Researcher: This antibody Fv covers a mostly helical surface of a sulfurtransferase, along with the loops beside those helices.

The target sequence is: MNLELDQDGHLVDYTIWNPEVAQELAKSLDLELTDWHFEVLAAVRQFYQQFGHSPATRPLIKFLMKTVSPEINNAVLQQQFNTGLVARHLSRLAGIPKPANCL

The starting Fv is: VH: QVQLVQSGAEVKKPGSSVKVSCKASGGSFSDDVIHWVRQAPGQGLEWIGRILPIYGVTNYNQKFKGRATITADKSTSTAYMELSSLRSEDTAVYYCARLRKGNYFLFAYWGQGTLVTVSS VL: QIQLTQSPSSLSASVGDRVTITCSASSSQEFLYWYQQKPGKAPKAWIYYASNLESGVPSRFSGSGSGTDYTLTISSLQPEDFATYYCQQGNVFGTTFGGGTKVEIK

In silico complex, binder last:
């Protein structure tokens, strides 16, 4: 699959995103995405569509608690997405830009 | 092959509750979201809510919040939808549905439906 | 809360006719789906991502649209195509179905 990525490894055109693109991006995290992962990623994309920018960690978790499950927290996301960089990697997997001021 | 088999038709009185079951076979139950949709006679499809069995987390159409309870039993691969305080307008066929792998909102697999009739 | 308005609510058509069904969303949608339902049966997934046919769906069916306006078209209606068609959208807040379009023989 040929994906056009920016210098940070995020999709250049977020409109070409679909579940198959997300699975391709997930390979770099050694991660196979389940229905739950896609519910989280759909919420990340909804945030971007609603607010016009990718979420930082605190707004991300608050939004996911409201839209996906109140049991979501940073530790759950780190475990389920196999990452210590939750805001960055969830935005990458969701096909939206790197969050501002994110490492 | 994914299949969804629902419990049989029920006749209920107003004010009572109904609990419909949906047994899944094929595929993974714990990781797959189960949705519930109903259809009143001669009417369209109406989403009730969903459950992700691995965590037991639910989301409901606001119309049914407070009346609908969706649960899952991972050991039997069975989801349940309970609707309380039944009224005549709750008469409908109730479906469970699962998503196609990799497409989180396409209802690719449907149960056969359970007719619930609410009459006095 | 997203509203999906299907038009027309019903139509009568002859075998061989070109049929067009519309679905208008109250806000821009990322993914839109279509279902076919015959009386007494559960709905069947028919078109995904607005324009992709499910396996086994005849090529006379097509879907198009983006944003708020979507169409399902049958280029040459066949006897087995008489059914009710529903559009559907989903997001993390929930899912919504259109009111349906009943396609009848006449």
């Amino acid at each position: 699959m040929n994906l056009e990525l920016d210098q940070d490894g995020h999709l250049v055109d977020y409109t070409i995103w679909n579940p198959e693109v997300a699975q391709e991006l997930a390979k770099s995290l050694d991660l196979e995405l389940t229905d739950w992962h896609f519910e989280v990623l759909a919420a990340v994309r909804q945030f971007y569509q609603q607010f016009g920018h990718s979420p930082a960690t605190r707004p991300l978790i608050k939004f996911l608690m409201k839209t996906v499950s109140p049991e979501i927290n940073n530790a759950v996301l780190q475990q389920q997405f196999n990452t210590g960089l939750v805001a960055r990697h969830l935005s990458r997997l969701a096909g939206i830009p790197k969050p501002a001021n994110c490492l | 092959q994914v299949q969804l088999v629902q419990s049989g038709a029920e006749v209920k009185k107003p004010g009572s509750s109904v609990k419909v079951s949906c047994k899944a076979s094929g595929g993974s139950f714990s990781d797959d979201v189960i949705h519930w949709v109903r259809q009143a006679p001669g009417q369209g499809l109406e989403w009730i809510g969903r459950i992700l069995p691995i965590y037991g987390v639910t989301n409901y159409n606001q119309k049914f919040k407070g009346r609908a309870t969706i649960t899952a039993d991972k050991s039997t691969s069975t989801a349940y939808m309970e609707l309380s305080s039944l009224r005549s307008e709750d008469t409908a066929v109730y479906y469970c549905a699962r998503l196609r792998k990799g497409n989180y909102f396409l209802f690719a697999y449907w149960g056969q439906g359970t007719l619930v009739t609410v009459s006095s | 809360q997203i509203q999906l308005t299907q038009s027309p609510s019903s139509l009568s058509a002859s075998v061989g006719d070109r049929v067009t069904i519309t679905c208008s969303a109250s806000s821009s949608q990322e993914f839109l789906y279509w279902y076919q339902q015959k009386p007494g049966k559960a709905p069947k997934a028919w078109i995904y991502y607005a324009s992709n046919l499910e396996s086994g769906v005849p090529s006379r069916f097509s879907g198009s649209g983006s944003g708020t306006d979507y169409t399902l078209t049958i280029s040459s209606l066949q006897p087995e195509d008489f059914a009710t068609y529903y559009c559907q959208q989903g997001n993390v807040f929930g899912t919504t179905f259109g009111g349906g379009t009943k396609v009848e023989i006449k």

Modeller: All structures and binding effects here are computed predictions, with no experimental measurements behind them. Numbering is sequential along each chain, and binder residues are marked heavy or light.

Researcher: What happens with light Tyr49 to Val, in CDR-L2?

Modeller: That design scores below the parent sequence, meaning the best one so far. The tyrosine rests against target Asn18 and Pro19, whereas the valine design has no reliable pose. A short, branched side chain probably cannot reach that patch.

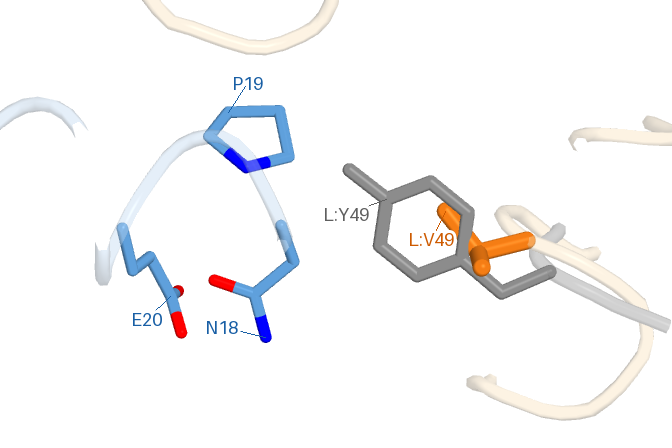
Light Tyr49 to Val is shown with the old side chain in gray, the new one in orange, and target Asn18, Pro19 and Glu20 in blue. The close-ups each come from a single predicted structure, whose polar contacts are dashed; some don't hold up in repeat predictions, and the text doesn't count them.

Researcher: And heavy Asn59 to Phe, in CDR-H2?

Modeller: It is predicted to be damaging. The asparagine only grazes target Thr67, and where the phenylalanine would sit is uncertain. A large ring may not fit at this edge.

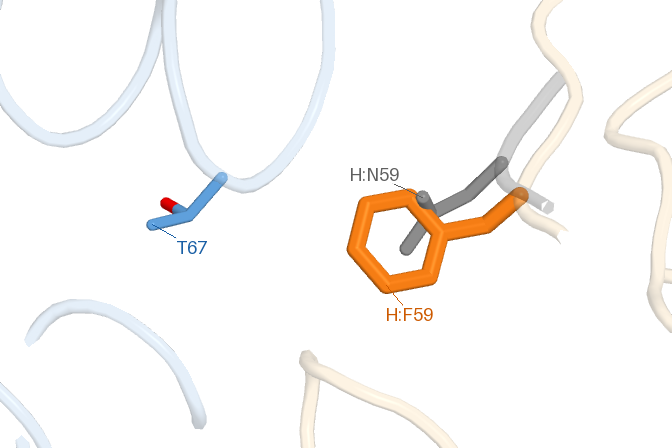
Heavy Asn59 to Phe is shown beside target Thr67.

Researcher: How does light Val92 to Leu fare in CDR-L3?

Modeller: It is predicted to be tolerated, with no real gain, so the parent sequence stays. Valine lies against target Ala42, Ala43 and Thr67, while leucine meets target Glu39 and Ala43. That looks like an even trade in packing.

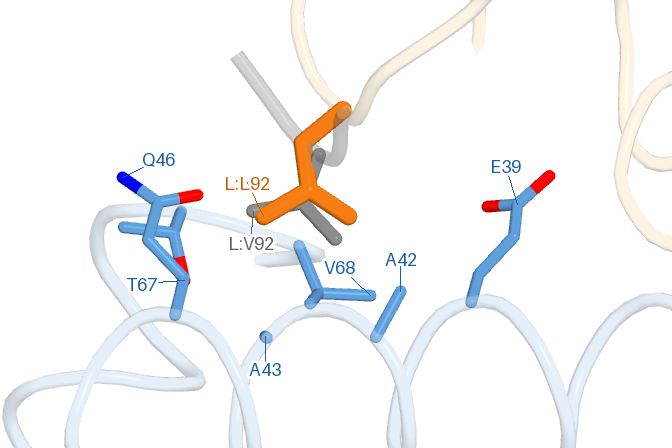
Light Val92 to Leu appears with target residues including Glu39, Ala42, Ala43 and Thr67.

Researcher: What about heavy Arg50 to Glu, in CDR-H2?

Modeller: It scores about level with the parent sequence and is not carried forward. Arginine forms a salt bridge with target Glu39, and glutamate puts a like charge there instead. Chemistry would suggest a penalty, so the contacts do not explain this result.

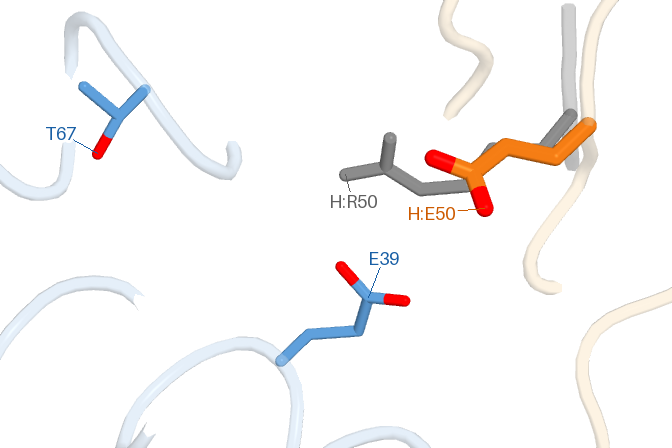
Heavy Arg50 to Glu is drawn with target Glu39 and Thr67.

Researcher: In the same loop, what does heavy Leu52 to Tyr do?

Modeller: It is expected to reduce affinity. Leucine sits against target Trp36, and the tyrosine design cannot be placed with confidence. The larger, more polar ring may be the wrong shape for that space.

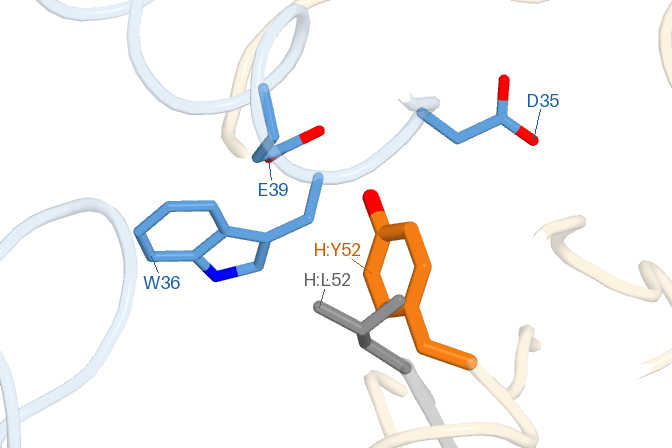
Heavy Leu52 to Tyr is shown near target Asp35, Trp36 and Glu39.

Researcher: And light Tyr49 to Asn?

Modeller: This mutation is predicted to destabilize the complex. No dependable arrangement replaces the ring's contact with target Asn18 and Pro19. Since a small polar residue and a small nonpolar one both fall short, the broad aromatic face probably matters.

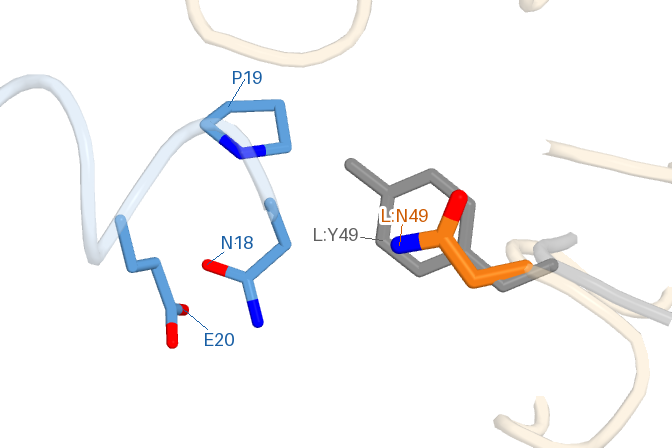
Light Tyr49 to Asn appears beside target Asn18, Pro19 and Glu20.

Researcher: How about heavy Leu52 to Val?

Modeller: Valine scores below the parent sequence. Its placement is unresolved, but being shorter than leucine, it may fail to reach target Trp36. Hydrophobicity alone seems insufficient here.

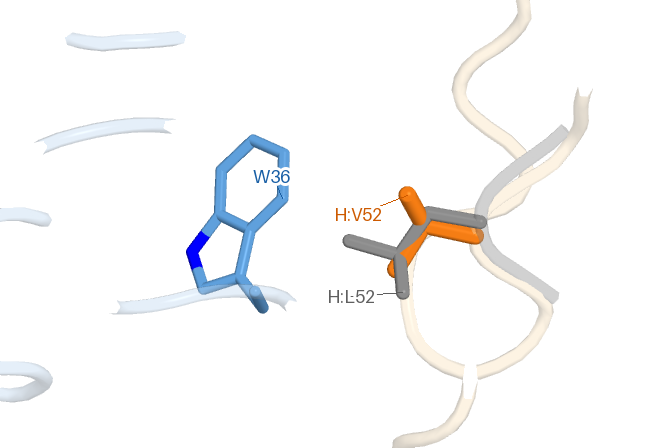
Heavy Leu52 to Val is drawn beside target Trp36.

Researcher: What follows from light Glu30 to Thr, in CDR-L1?

Modeller: Reduced affinity is expected. Glutamate makes a salt bridge with target Arg45 and a hydrogen bond to target Gln49. The threonine design has no trustworthy geometry, but a neutral side chain cannot keep that charge pairing, which is the likely cost.

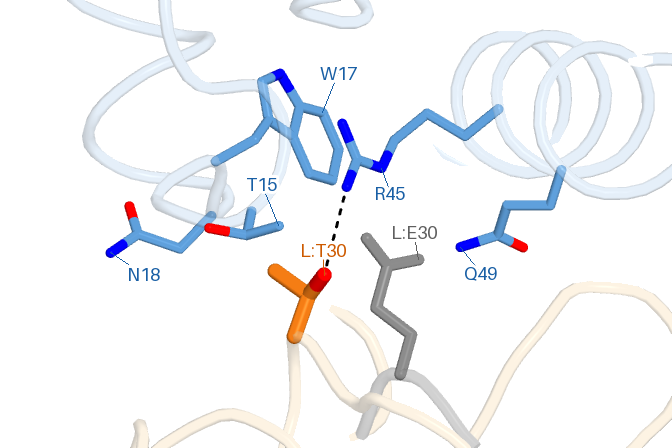
Light Glu30 to Thr appears with target residues including Trp17, Arg45 and Gln49.

Researcher: What about heavy Asn59 to Tyr?

Modeller: It is predicted to be damaging. The asparagine's faint contact with target Thr67 gives way to an uncertain pose. Together with phenylalanine, this suggests that the position is ill suited to aromatic bulk.

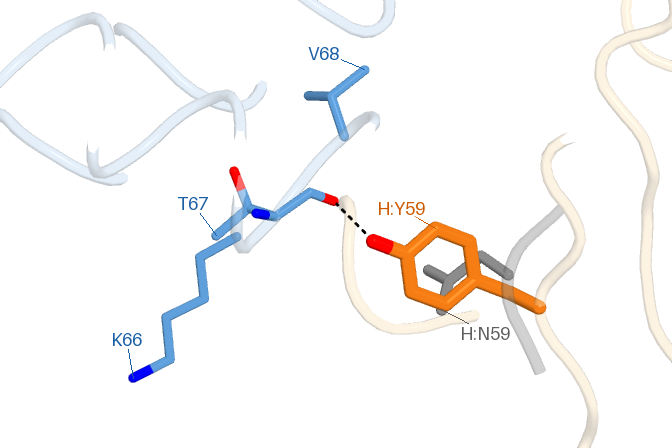
Heavy Asn59 to Tyr is shown near target Lys66, Thr67 and Val68.

Researcher: And light Val92 to Met?

Modeller: That design scores below the parent sequence. Valine covers target Ala42, Ala43 and Thr67, while methionine's contacts cannot be assigned. Since leucine is tolerated, this surface may prefer a branched side chain to a long, flexible one.

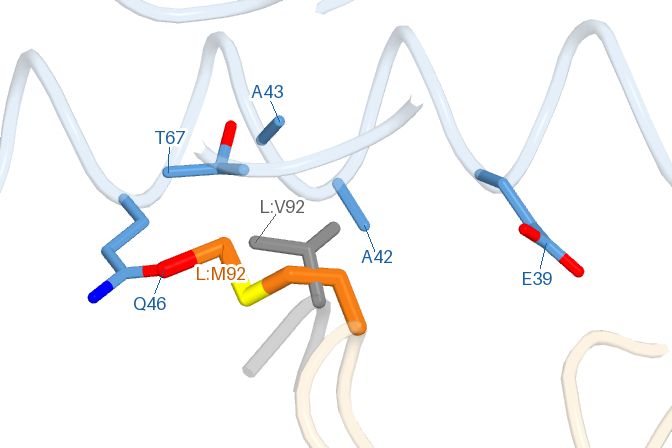
Light Val92 to Met is drawn with target residues including Ala42, Ala43 and Thr67.

Researcher: What does heavy Tyr55 to Phe do in CDR-H2?

Modeller: It is expected to enhance affinity greatly, and this design becomes the parent sequence. Tyrosine leans on target Trp36, while phenylalanine keeps that contact and adds target Ser69 and Val76. Nearby, heavy Asp31 and heavy Ile54 gain packing against target Trp36, as does heavy Val33 against target Asp35. Burying a hydroxyl without a partner is costly, so removing it may let the ring settle into this largely nonpolar site and draw its neighbours closer.

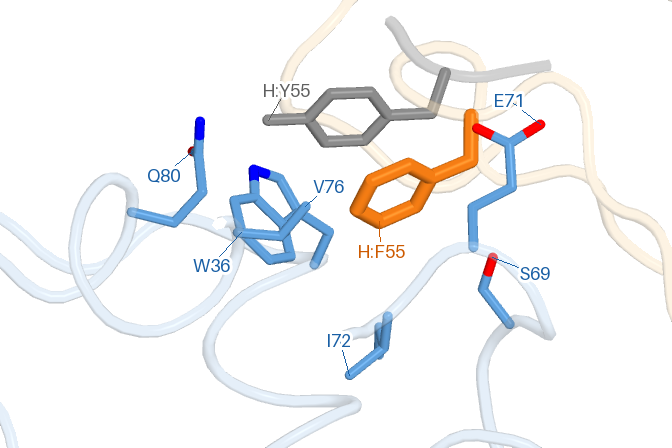
Heavy Tyr55 to Phe appears with target residues including Trp36, Ser69, Ile72 and Val76.

Researcher: On that background, how does light Glu30 to Trp fare?

Modeller: It scores far below the parent sequence. The salt bridge to target Arg45 is no longer possible, and no clear pose emerges. As with threonine, losing the charge is a plausible cause, perhaps compounded here by bulk.

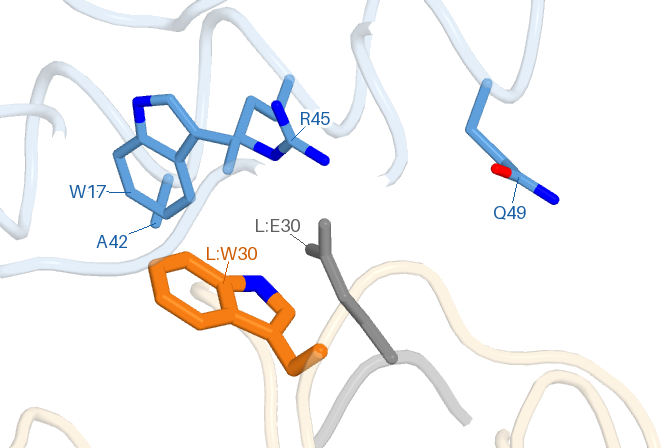
Light Glu30 to Trp is shown with target Trp17, Ala42, Arg45 and Gln49.

Researcher: And heavy Val57 to Thr, in CDR-H2?

Modeller: The mutation is predicted to be advantageous and is kept. Both side chains lie against target Ser69 and Pro70, and heavy Phe55 now also reaches target Ile72. Threonine preserves valine's branched shape while adding a hydroxyl, which may suit the neighbouring serine.

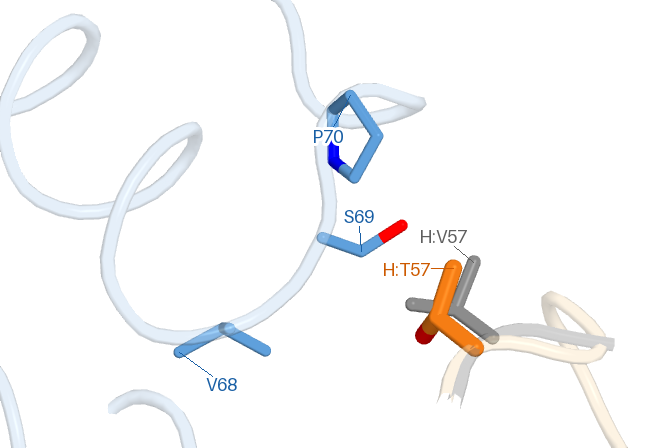
Heavy Val57 to Thr is drawn beside target Val68, Ser69 and Pro70.

Researcher: What about heavy Leu52 to His?

Modeller: It is predicted to destabilize the complex severely. In the current parent sequence, leucine rests against target Glu39, and histidine has no reliable placement. With tyrosine and valine also falling short, the site appears to need both leucine's length and its aliphatic character.

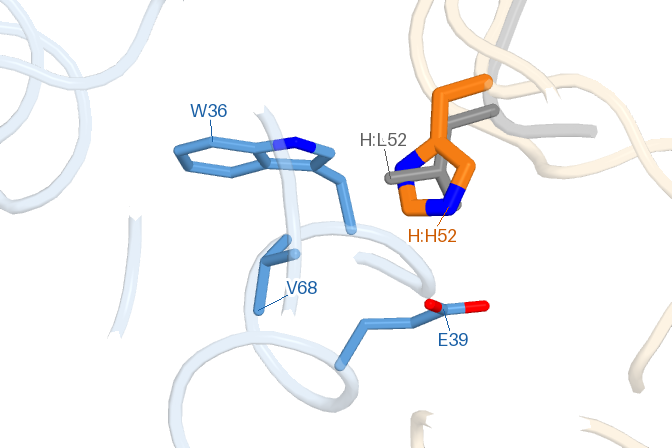
Heavy Leu52 to His appears near target Trp36, Glu39 and Val68.

Researcher: How does light Gln29 to Val fare in CDR-L1?

Modeller: It scores above the parent sequence and is carried forward. Neither residue has a consistent contact with the target, although light Val92 regains its packing against target Thr67. An indirect effect on loop shape is possible, but the contacts do not establish one.

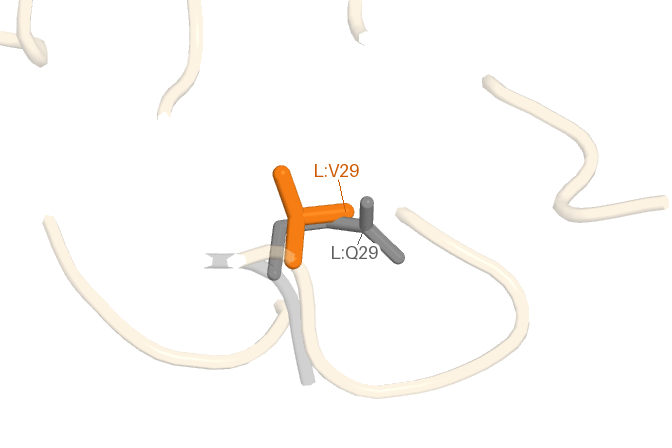
Light Gln29 to Val is shown with no target residue close enough to draw.

Researcher: And heavy Thr58 to Ala, in CDR-H2?

Modeller: This is predicted to stabilize the complex, and it joins the parent sequence. Neither side chain steadily engages the target, but the neighbouring contacts change. Heavy Arg50 gains a hydrogen bond to the backbone of target Val68, heavy Asn59 gains one to the backbone of target Thr67, and heavy Leu52 now touches target Val68. In exchange, packing is lost between heavy Thr57 and target Ser69, and between light Glu30 and target Arg45. The smaller residue may let CDR-H2 sit more favorably along the target backbone.

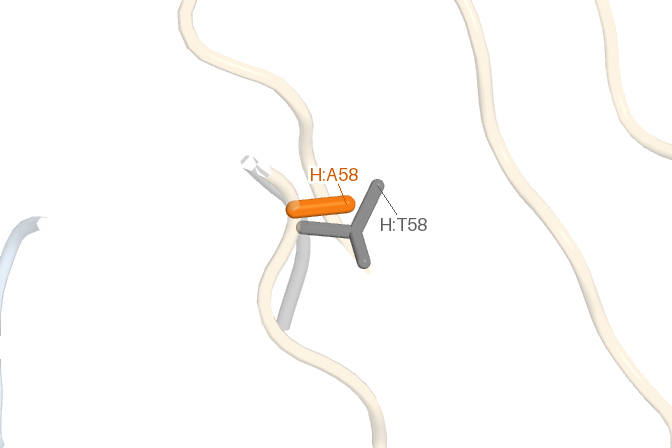
Heavy Thr58 to Ala appears with no target residue near enough to include.

Researcher: What does heavy Val33 to Asn do in CDR-H1?

Modeller: It is expected to reduce affinity, so valine stays. Valine fits against target Asp35, Trp36 and Glu39. Asparagine keeps the packing on target Asp35, makes a backbone hydrogen bond with it and hydrogen bonds to target Glu39, while heavy Asp32 also comes against target Asp35. However, both heavy Asn33 and heavy Asp31 lack the earlier packing on target Trp36. The hydrogen bonds from heavy Arg50 to target Val68 and from heavy Gly102 to target Asp35 disappear too. The new polar contacts apparently do not repay those losses.

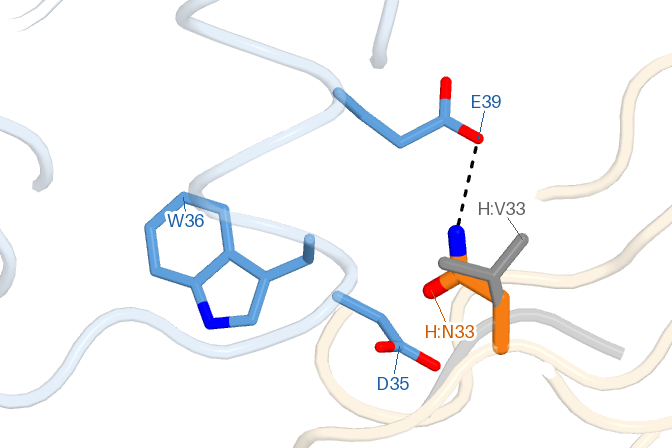
Heavy Val33 to Asn is drawn with target Asp35, Trp36 and Glu39.

Researcher: Which design is best overall?

Modeller: The one combining heavy Tyr55 to Phe, heavy Val57 to Thr, heavy Thr58 to Ala and light Gln29 to Val. It scores far above the start, and its interface is confidently predicted.

Its sequence is: VH: QVQLVQSGAEVKKPGSSVKVSCKASGGSFSDDVIHWVRQAPGQGLEWIGRILPIFGTANYNQKFKGRATITADKSTSTAYMELSSLRSEDTAVYYCARLRKGNYFLFAYWGQGTLVTVSS VL: QIQLTQSPSSLSASVGDRVTITCSASSSVEFLYWYQQKPGKAPKAWIYYASNLESGVPSRFSGSGSGTDYTLTISSLQPEDFATYYCQQGNVFGTTFGGGTKVEIK

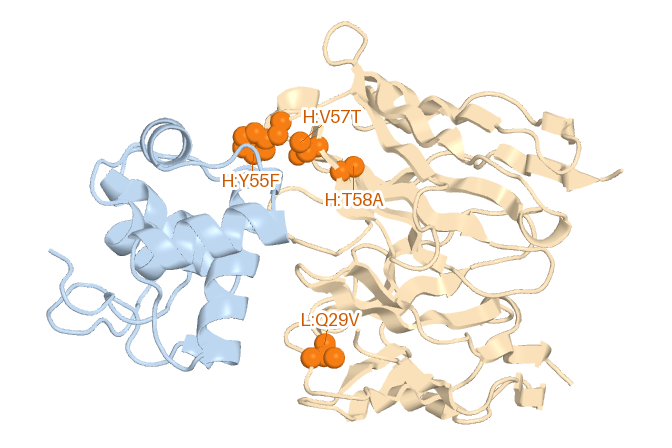
The whole final complex is shown with the target in pale blue, the binder in pale orange, and side chains that differ from the start as orange spheres.

Researcher: So what does this target want from a binder?

Modeller: The predictions favor nonpolar packing around target Trp36, supplied by heavy Val33, Ile54 and Phe55, with that ring also reaching target Ile72 and Val76. They favor leucine at heavy 52, against target Glu39 and Val68. Beside it, heavy Thr57 hydrogen bonds to target Ser69, and heavy Asn59 to the backbone of target Thr67. Alanine at heavy 58 and valine at light 29 seem to help indirectly.

On the light chain, they favor an acid at position 30 for target Arg45, an aromatic ring at 49 over target Pro19, and a branched aliphatic residue at 92 near target Ala43. Heavy Tyr104 and Phe105 cover the area around target Ala42, though no mutation tests them. Not every modelled salt bridge is essential, since reversing the charge of heavy Arg50 is tolerated in the starting design.

The predictions argue against rings at heavy 52 or 59, shorter side chains at heavy 52 or light 49, methionine at light 92, and loss of the charge at light 30. They also disfavor extra polarity beside target Trp36, whether from tyrosine at heavy 55 or asparagine at heavy 33.